Refining a nanobody against a DUF982 domain protein

The starting design is a 120-residue nanobody that sits against a mostly helical surface of its target, a DUF982 domain-containing protein from the Rhizobium/Agrobacterium group. All structures here are modelled, and each effect on binding is a computational judgement drawn from the predicted interface, with nothing measured.

Target sequence: MESGTNGSNFNLIGWRSSNVTSSIKRVFRPLRFDREGNGCIFIGSVEDAIEFVADSWPVRAGEAYENALQACIDGINDRISPNAVRQILYSSATAAGLHVSE

Starting nanobody sequence: QVQLVESGGGLVQAGGSLRLSCAASGSIFRIFAMGWYRQAPGKQREVVATSRSNGKTNYADSVKGRFTISRDNDKNTVDLQMNNLKPEDTADYYCRALIIERGGSLDIYWGQGTQVTVSS

Structure prediction before any mutation:
Amino acid sequence: MESGTNGSNFNLIGWRSSNVTSSIKRVFRPLRFDREGNGCIFIGSVEDAIEFVADSWPVRAGEAYENALQACIDGINDRISPNAVRQILYSSATAAGLHVSE
Amino acid sequence: QVQLVESGGGLVQAGGSLRLSCAASGSIFRIFAMGWYRQAPGKQREVVATSRSNGKTNYADSVKGRFTISRDNDKNTVDLQMNNLKPEDTADYYCRALIIERGGSLDIYWGQGTQVTVSS
């Protein structure tokens, strides 16, 4: 939980997605996604969420998928907070039948 | 800014083949998903094939075994090889991509479409 800093420097020029070596991420309290018979993954940032939705979402169509994708877009563009992304991702994943927990 | 441009559409007889191509250009930092959608008259737009950034592909059941999506990340292109075409494949075909611009904006982009007509 970083203390919030209001300002434009968090909308970095030259956005970096899943590369964590030099990037500021839009963090939120992680969500846990269980895979069928096969461990779990944790998603704790908007940057990780877009990688997950873009590459791991099981059905590439439908309202749940499009809502999750739009939330990630809105979060990367700083239109909604990282926590708002988290909540939309949780509800969309639940609607899609994914095994997600807080 | 960022543009997707489709090419390769046209008129073909049933059983024939076409190859669609989509090129992304502009101030691109990264492309995540790219894919092809289609819309027949009076129907909703539907997904045909997608290519994820990790190389995984997905196909609509109606095109499996006949269509092949391929992606060239160096050229920022996605192609759709369509074999054994059927009249039911007649539609406007649209390229879609999820793209981060160099300025950091992320969005979904659509091409203007290319018409495929399959005559019987």

Residues are numbered sequentially along each chain, without an antibody numbering scheme. In CDR3, binder residues L98, L106 and I108 cover a hydrophobic patch formed by target I50, L69, I73 and I76, while binder I100 rests on target W15. In CDR1, F32 lies against target W15 and A54, and in CDR2, R52, S53 and N54 gather around target D55. Binder R30 and R96 form salt bridges with target E51 and E66, respectively. Each variant is built on and compared with the best design so far, called the template. Mutations always refer to the binder.

The first variant carries D107F in CDR3, where the aspartate only grazes target I73 and R79. Predicted affinity is much lower, and the template stays. The model finds no reliable pose for the variant. So light a contact does little to explain the loss, though a large aromatic ring might disturb the loop between L106 and I108.

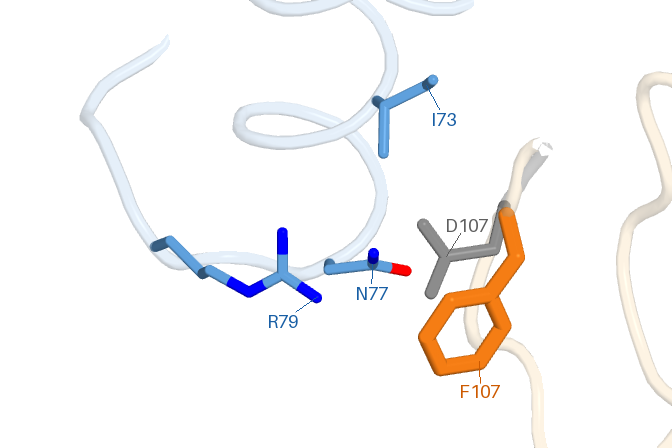
D107F near target I73, N77 and R79, with the old side chain in gray, the new one in orange and target residues in blue. Dashes in these pictures mark polar contacts in a single prediction; a bond that most other predictions lack is treated as absent in the text.

The mutation L106R replaces a CDR3 leucine that nestles against target I50, I73 and I76 and hydrogen-bonds through its backbone to target N77. It is predicted to impair binding severely and is dropped. No convincing complex emerges. A likely reason is that arginine brings a charge, costly to strip of water, into a patch that offers it hydrocarbon side chains.

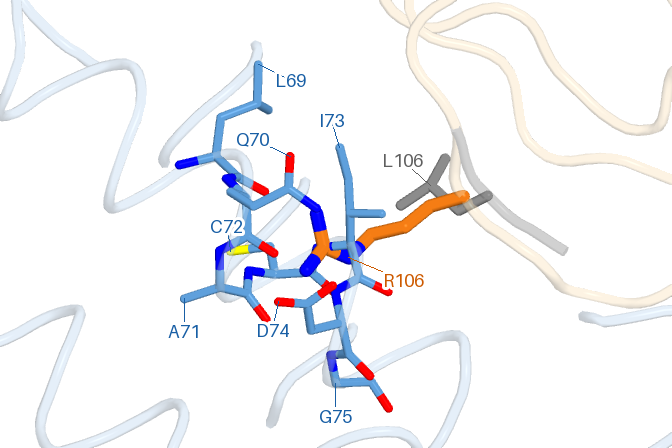
L106R shown with the target stretch from L69 to G75.

In CDR2, N54Y changes an asparagine that rests against target D55. This variant ranks far lower and is set aside. Its placement on the target is uncertain, so any reason is tentative, but tyrosine may be too bulky for a turn that lies so close to the aspartate.

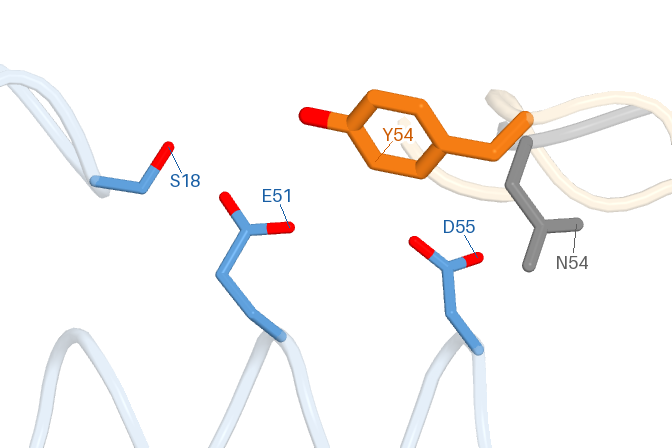
N54Y with target S18, E51 and D55.

The mutation A33L enlarges a CDR1 alanine that makes only glancing contact with target R60. The modelled interaction gets stronger, and the variant becomes the template. The leucine lightly touches target A54 and Y65. It may fill space that alanine leaves empty, although these faint contacts account for the gain only in part.

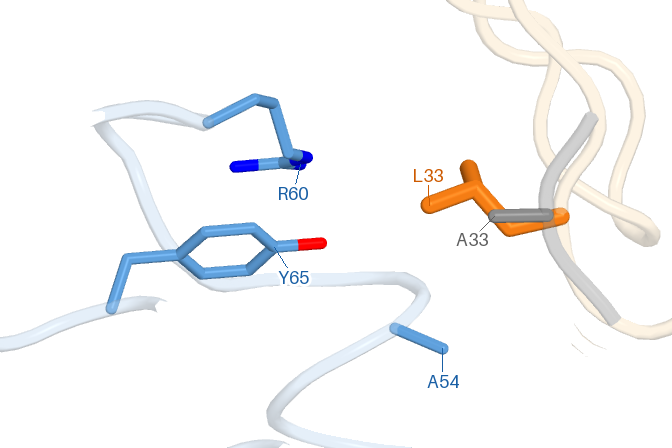
A33L among target A54, R60 and Y65.

With L98I, a CDR3 leucine lying against target I50, L69 and I73 is exchanged for its isomer. The variant underperforms badly in silico, so leucine stays. Isoleucine retains only the contact with target L69, and the pose shifts. Binder R30 loses its salt bridge to target E51, and binder R52 loses both its hydrogen bond to the target D55 backbone and its contact with target R60. Isoleucine branches closer to the backbone than leucine, which suggests that this site depends on shape as well as hydrophobicity.

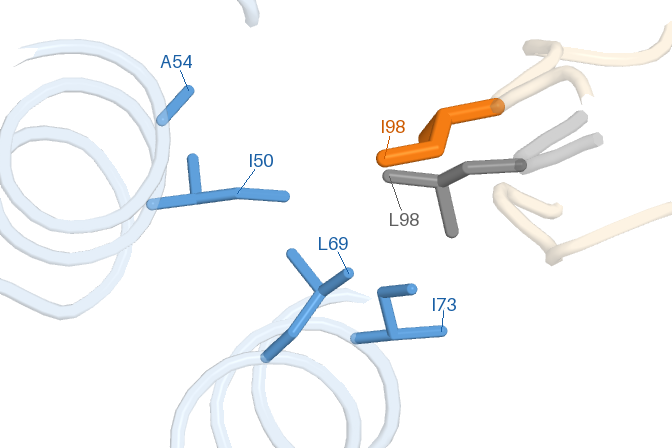
L98I with target I50, A54, L69 and I73.

The next variant, R30H, alters the CDR1 arginine that pairs with target E51. Predicted affinity is lower, and the mutation is not kept. The histidine settles against target F10 in a shifted pose, where binder N58 gains a hydrogen bond to target R60 and binder N54 leaves target D55. Shorter than arginine and mostly uncharged at neutral pH, histidine probably cannot make up for the salt bridge.

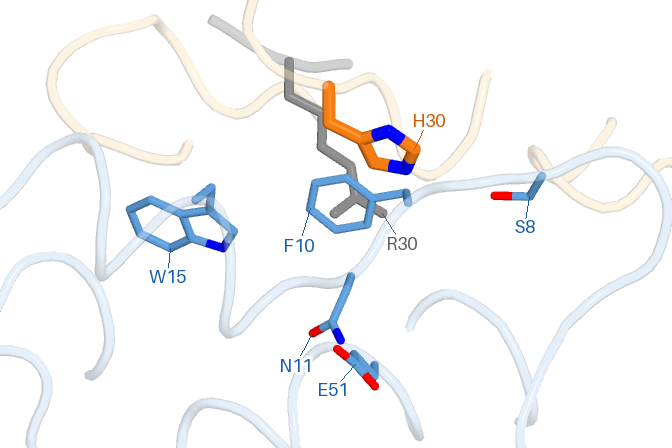
R30H with target F10, W15 and E51 among the residues drawn.

The mutation G104A adds a methyl group to a CDR3 glycine that brushes target I76 and N77. It ranks far below the template and is discarded. The model cannot place the variant with confidence. Glycine can adopt backbone angles that are unfavorable for other residues, and the loop may need that freedom to present L106.

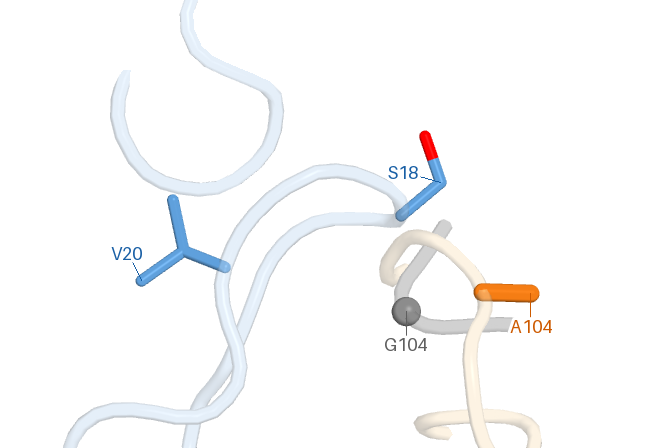
G104A shown with target S18 and V20.

N54Y now returns on the template containing L33, again replacing the asparagine beside target D55. The modelled interaction gets much weaker, and asparagine is retained. As before, there is no dependable pose. The same result in both backgrounds points to a difficulty with tyrosine at this position that L33 does not relieve.

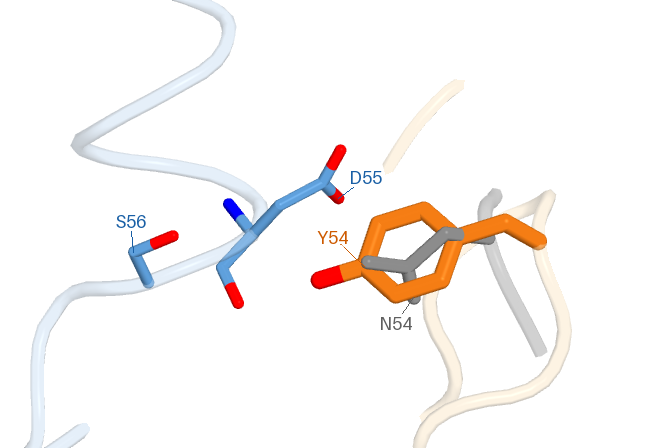
N54Y beside target D55 and S56.

Another variant combines L98Y and G103D in CDR3. The leucine contacts target I50, L69 and I73, whereas the glycine has no consistent partner. Together they are predicted to impair binding sharply, and neither is carried forward. The complex has no well-defined pose. A tyrosine too large for the patch would fit the sensitivity seen with L98I, but the loss of glycine could also be responsible.

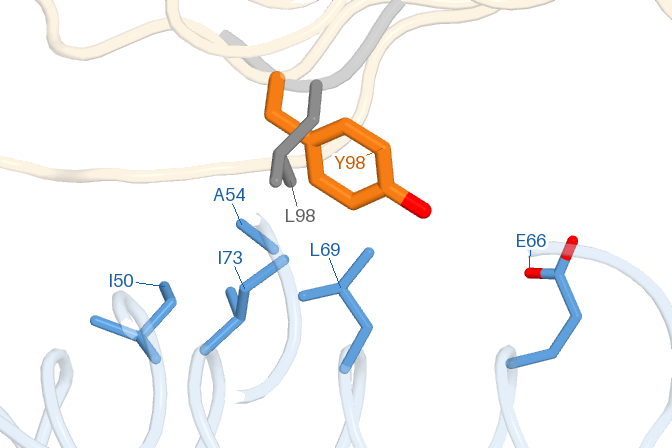
L98Y with target I50, A54, E66, L69 and I73.

The pair R96A and G103F, also in CDR3, replaces the arginine bridging to target E66 and the same glycine without a steady contact. Predicted affinity falls steeply, leaving the template unchanged. The model again fails to settle on a pose. Alanine cannot form the salt bridge, and phenylalanine may restrict the loop. Because G103 changes in both paired variants and never alone, its share of either loss is unknown.

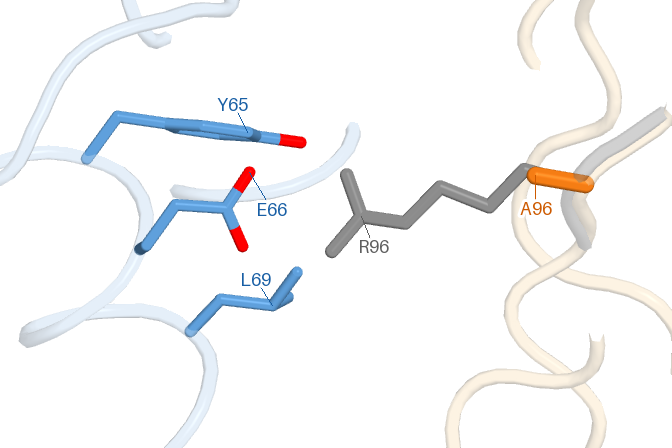
R96A near target Y65, E66 and L69.

The mutation L106I revisits the leucine that covers target I50, I73 and I76 and bonds through its backbone to target N77. The variant ranks lower and is not adopted. Isoleucine preserves all these contacts, although binder N54 loses touch with target D55. The local contacts therefore do not explain the decline. Retaining hydrophobicity appears less damaging than introducing arginine, but leucine may still fit more comfortably.

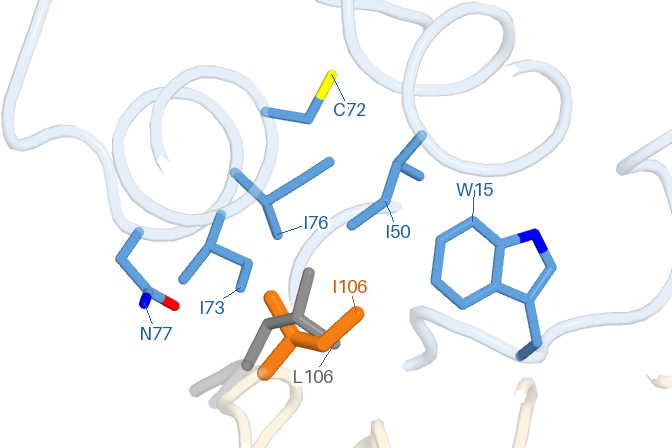
L106I with target W15, I50, C72, I73, I76 and N77.

In CDR2, T50I replaces a threonine lying against target R60. It outperforms the template by a wide margin in silico and takes its place. The new isoleucine meets target V59, and the pose shifts. Binder L33 now sits firmly on target A54, and binder R52 gains a hydrogen bond to the backbone of that alanine. R52 also moves away from target R60, while binder L98 gives up target L69. The gain plausibly comes from pairing hydrophobic side chains and separating positive charges that had been close together.

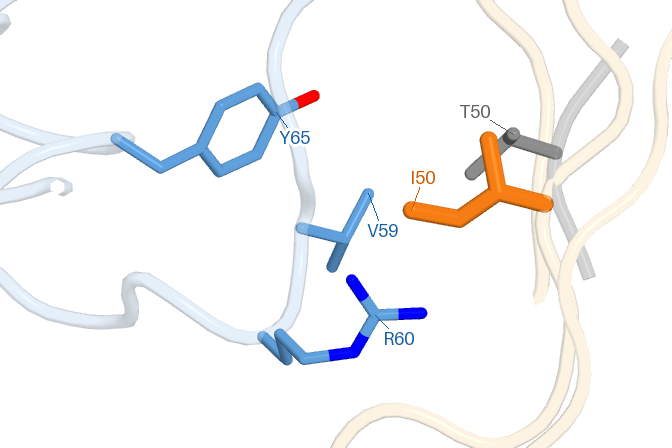
T50I with target V59, R60 and Y65.

The following variant joins S53G in CDR2 with I100M in CDR3. In the template, the serine hydrogen-bonds to target D55 and the isoleucine lies against target F10 and W15. Predicted affinity is higher, and both mutations enter the template. The glycine only skims target D55, and the methionine only skims target I76. Binder F32 also loses target W15, and binder N54 loses a hydrogen bond to the target D55 backbone. These mostly lost contacts do not explain the improvement. The loops might settle with less strain, but neither mutation can be credited separately.

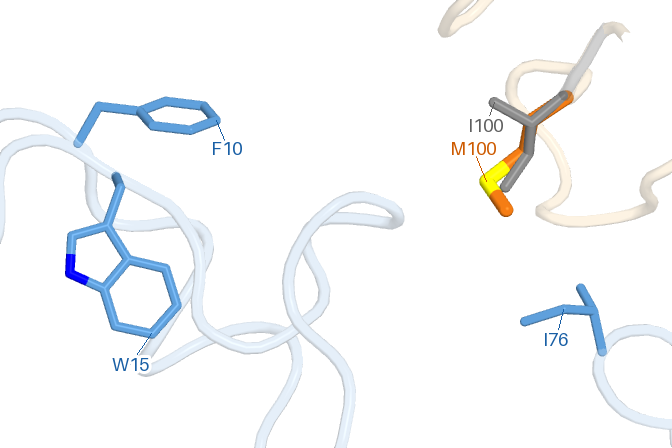
I100M with target F10, W15 and I76.

With D107L, the CDR3 aspartate that grazes target I73 becomes a leucine. The modelled interaction gets weaker, so aspartate remains. The leucine finds no lasting partner, although binder L98 regains target L69. As with phenylalanine here, added hydrophobicity brings no predicted benefit, perhaps because this side chain points away from the patch its neighbors cover.

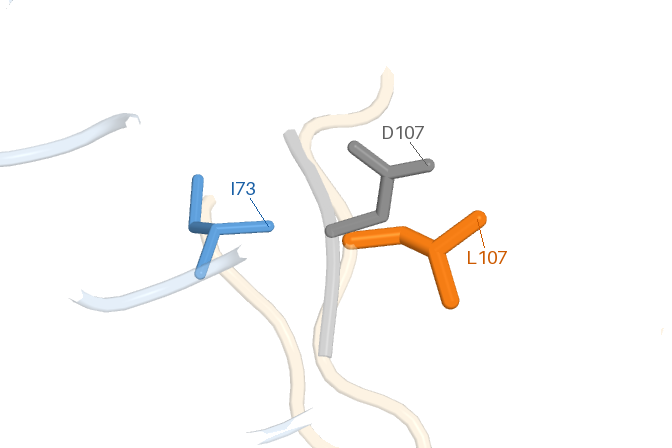
D107L near target I73.

The mutation N58T changes a CDR2 asparagine in slight contact with target V59. The variant ranks about level with the template, which is retained. Threonine makes fuller contact with the valine, binder L33 reaches target L69, and binder N54 gains hydrogen bonds involving the backbone at target D55. Additional contacts evidently need not raise predicted affinity, and position 58 may be too peripheral to matter much.

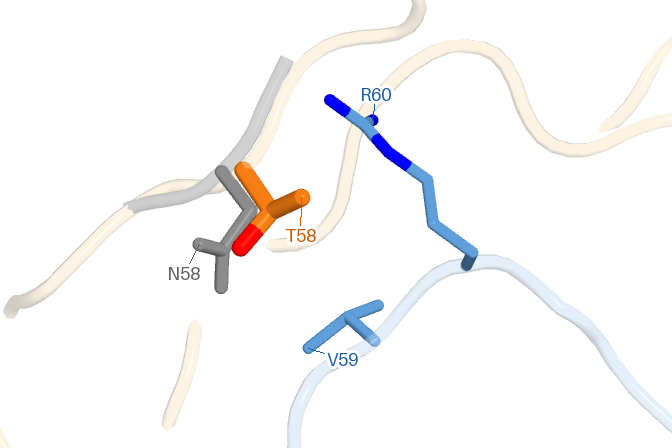
N58T beside target V59 and R60.

L106R is tried on the present template, where the leucine still contacts target I50, I73 and I76 and bonds through its backbone to target N77. The variant underperforms heavily in silico and is rejected. This time a pose is available, in which arginine keeps only the contact with target I76. Binder F32 moves from target A54 to E51, binder R52 leans on target A54, and binder Y37 hydrogen-bonds to target E66. These adjustments apparently cannot replace the lost hydrophobic packing and the bond to N77.

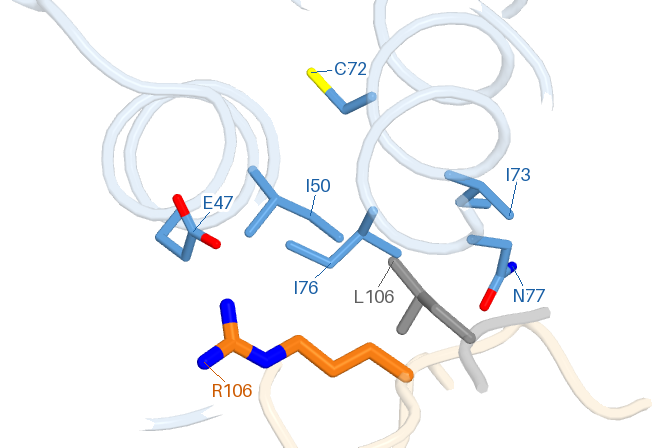
L106R with target E47, I50, C72, I73, I76 and N77.

The combination of N58F in CDR2 and D107M in CDR3 changes residues that lightly touch target V59 and I73, respectively. Predicted affinity is essentially unchanged, and the template stands. Phenylalanine lies against target V59 and R60, while methionine has no stable contact. Binder L33 and L98 both reach target L69, and binder N54 hydrogen-bonds to the target D55 backbone. Both mutations may be neutral, or a gain from one may offset a loss from the other.

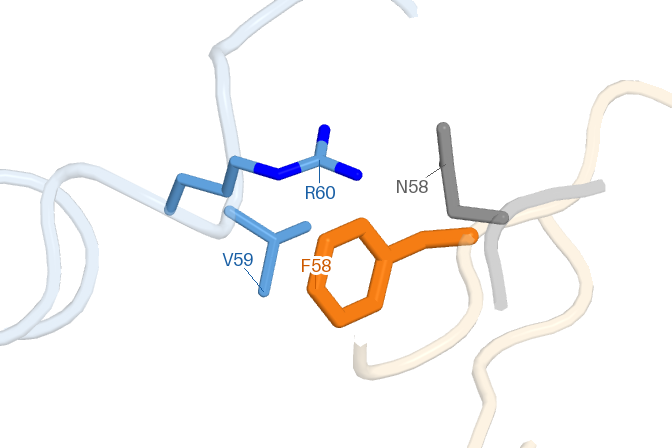
N58F beside target V59 and R60.

The best design overall carries A33L, T50I, S53G and I100M. It ranks far higher than the starting nanobody, and its interface is predicted with confidence.

Final nanobody sequence: QVQLVESGGGLVQAGGSLRLSCAASGSIFRIFLMGWYRQAPGKQREVVAISRGNGKTNYADSVKGRFTISRDNDKNTVDLQMNNLKPEDTADYYCRALIMERGGSLDIYWGQGTQVTVSS

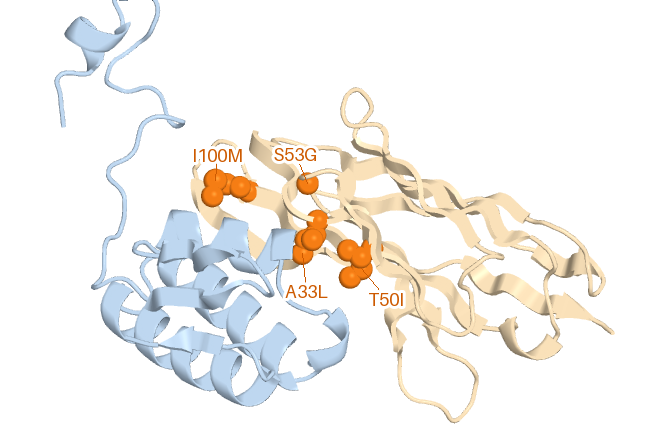
The final complex, with the target in pale blue, the binder in pale orange and side chains that differ from the start as orange spheres.

The predictions favor a binder that covers target I50, I73 and I76 with well-fitted aliphatic side chains. Leucine is preferred at binder positions 98 and 106, even over isoleucine, with I108 alongside and the backbone of 106 bonded to target N77. A neighboring hydrophobic area suits binder F32 and L33 against target A54, and binder I50 against target V59.

Around this core, the favored design pairs binder R30 with target E51, binder R96 with target E66, and framework D61 with target R60, although the latter two pairs are not tested in isolation. Binder R52 bonds to the backbone of target A54 and W57 while staying clear of target R60. The predictions also favor keeping asparagine at binder position 54 and glycine at 104, whereas position 58 appears tolerant. They weigh against arginine at 106, tyrosine at 54, histidine at 30, and phenylalanine or leucine at 107.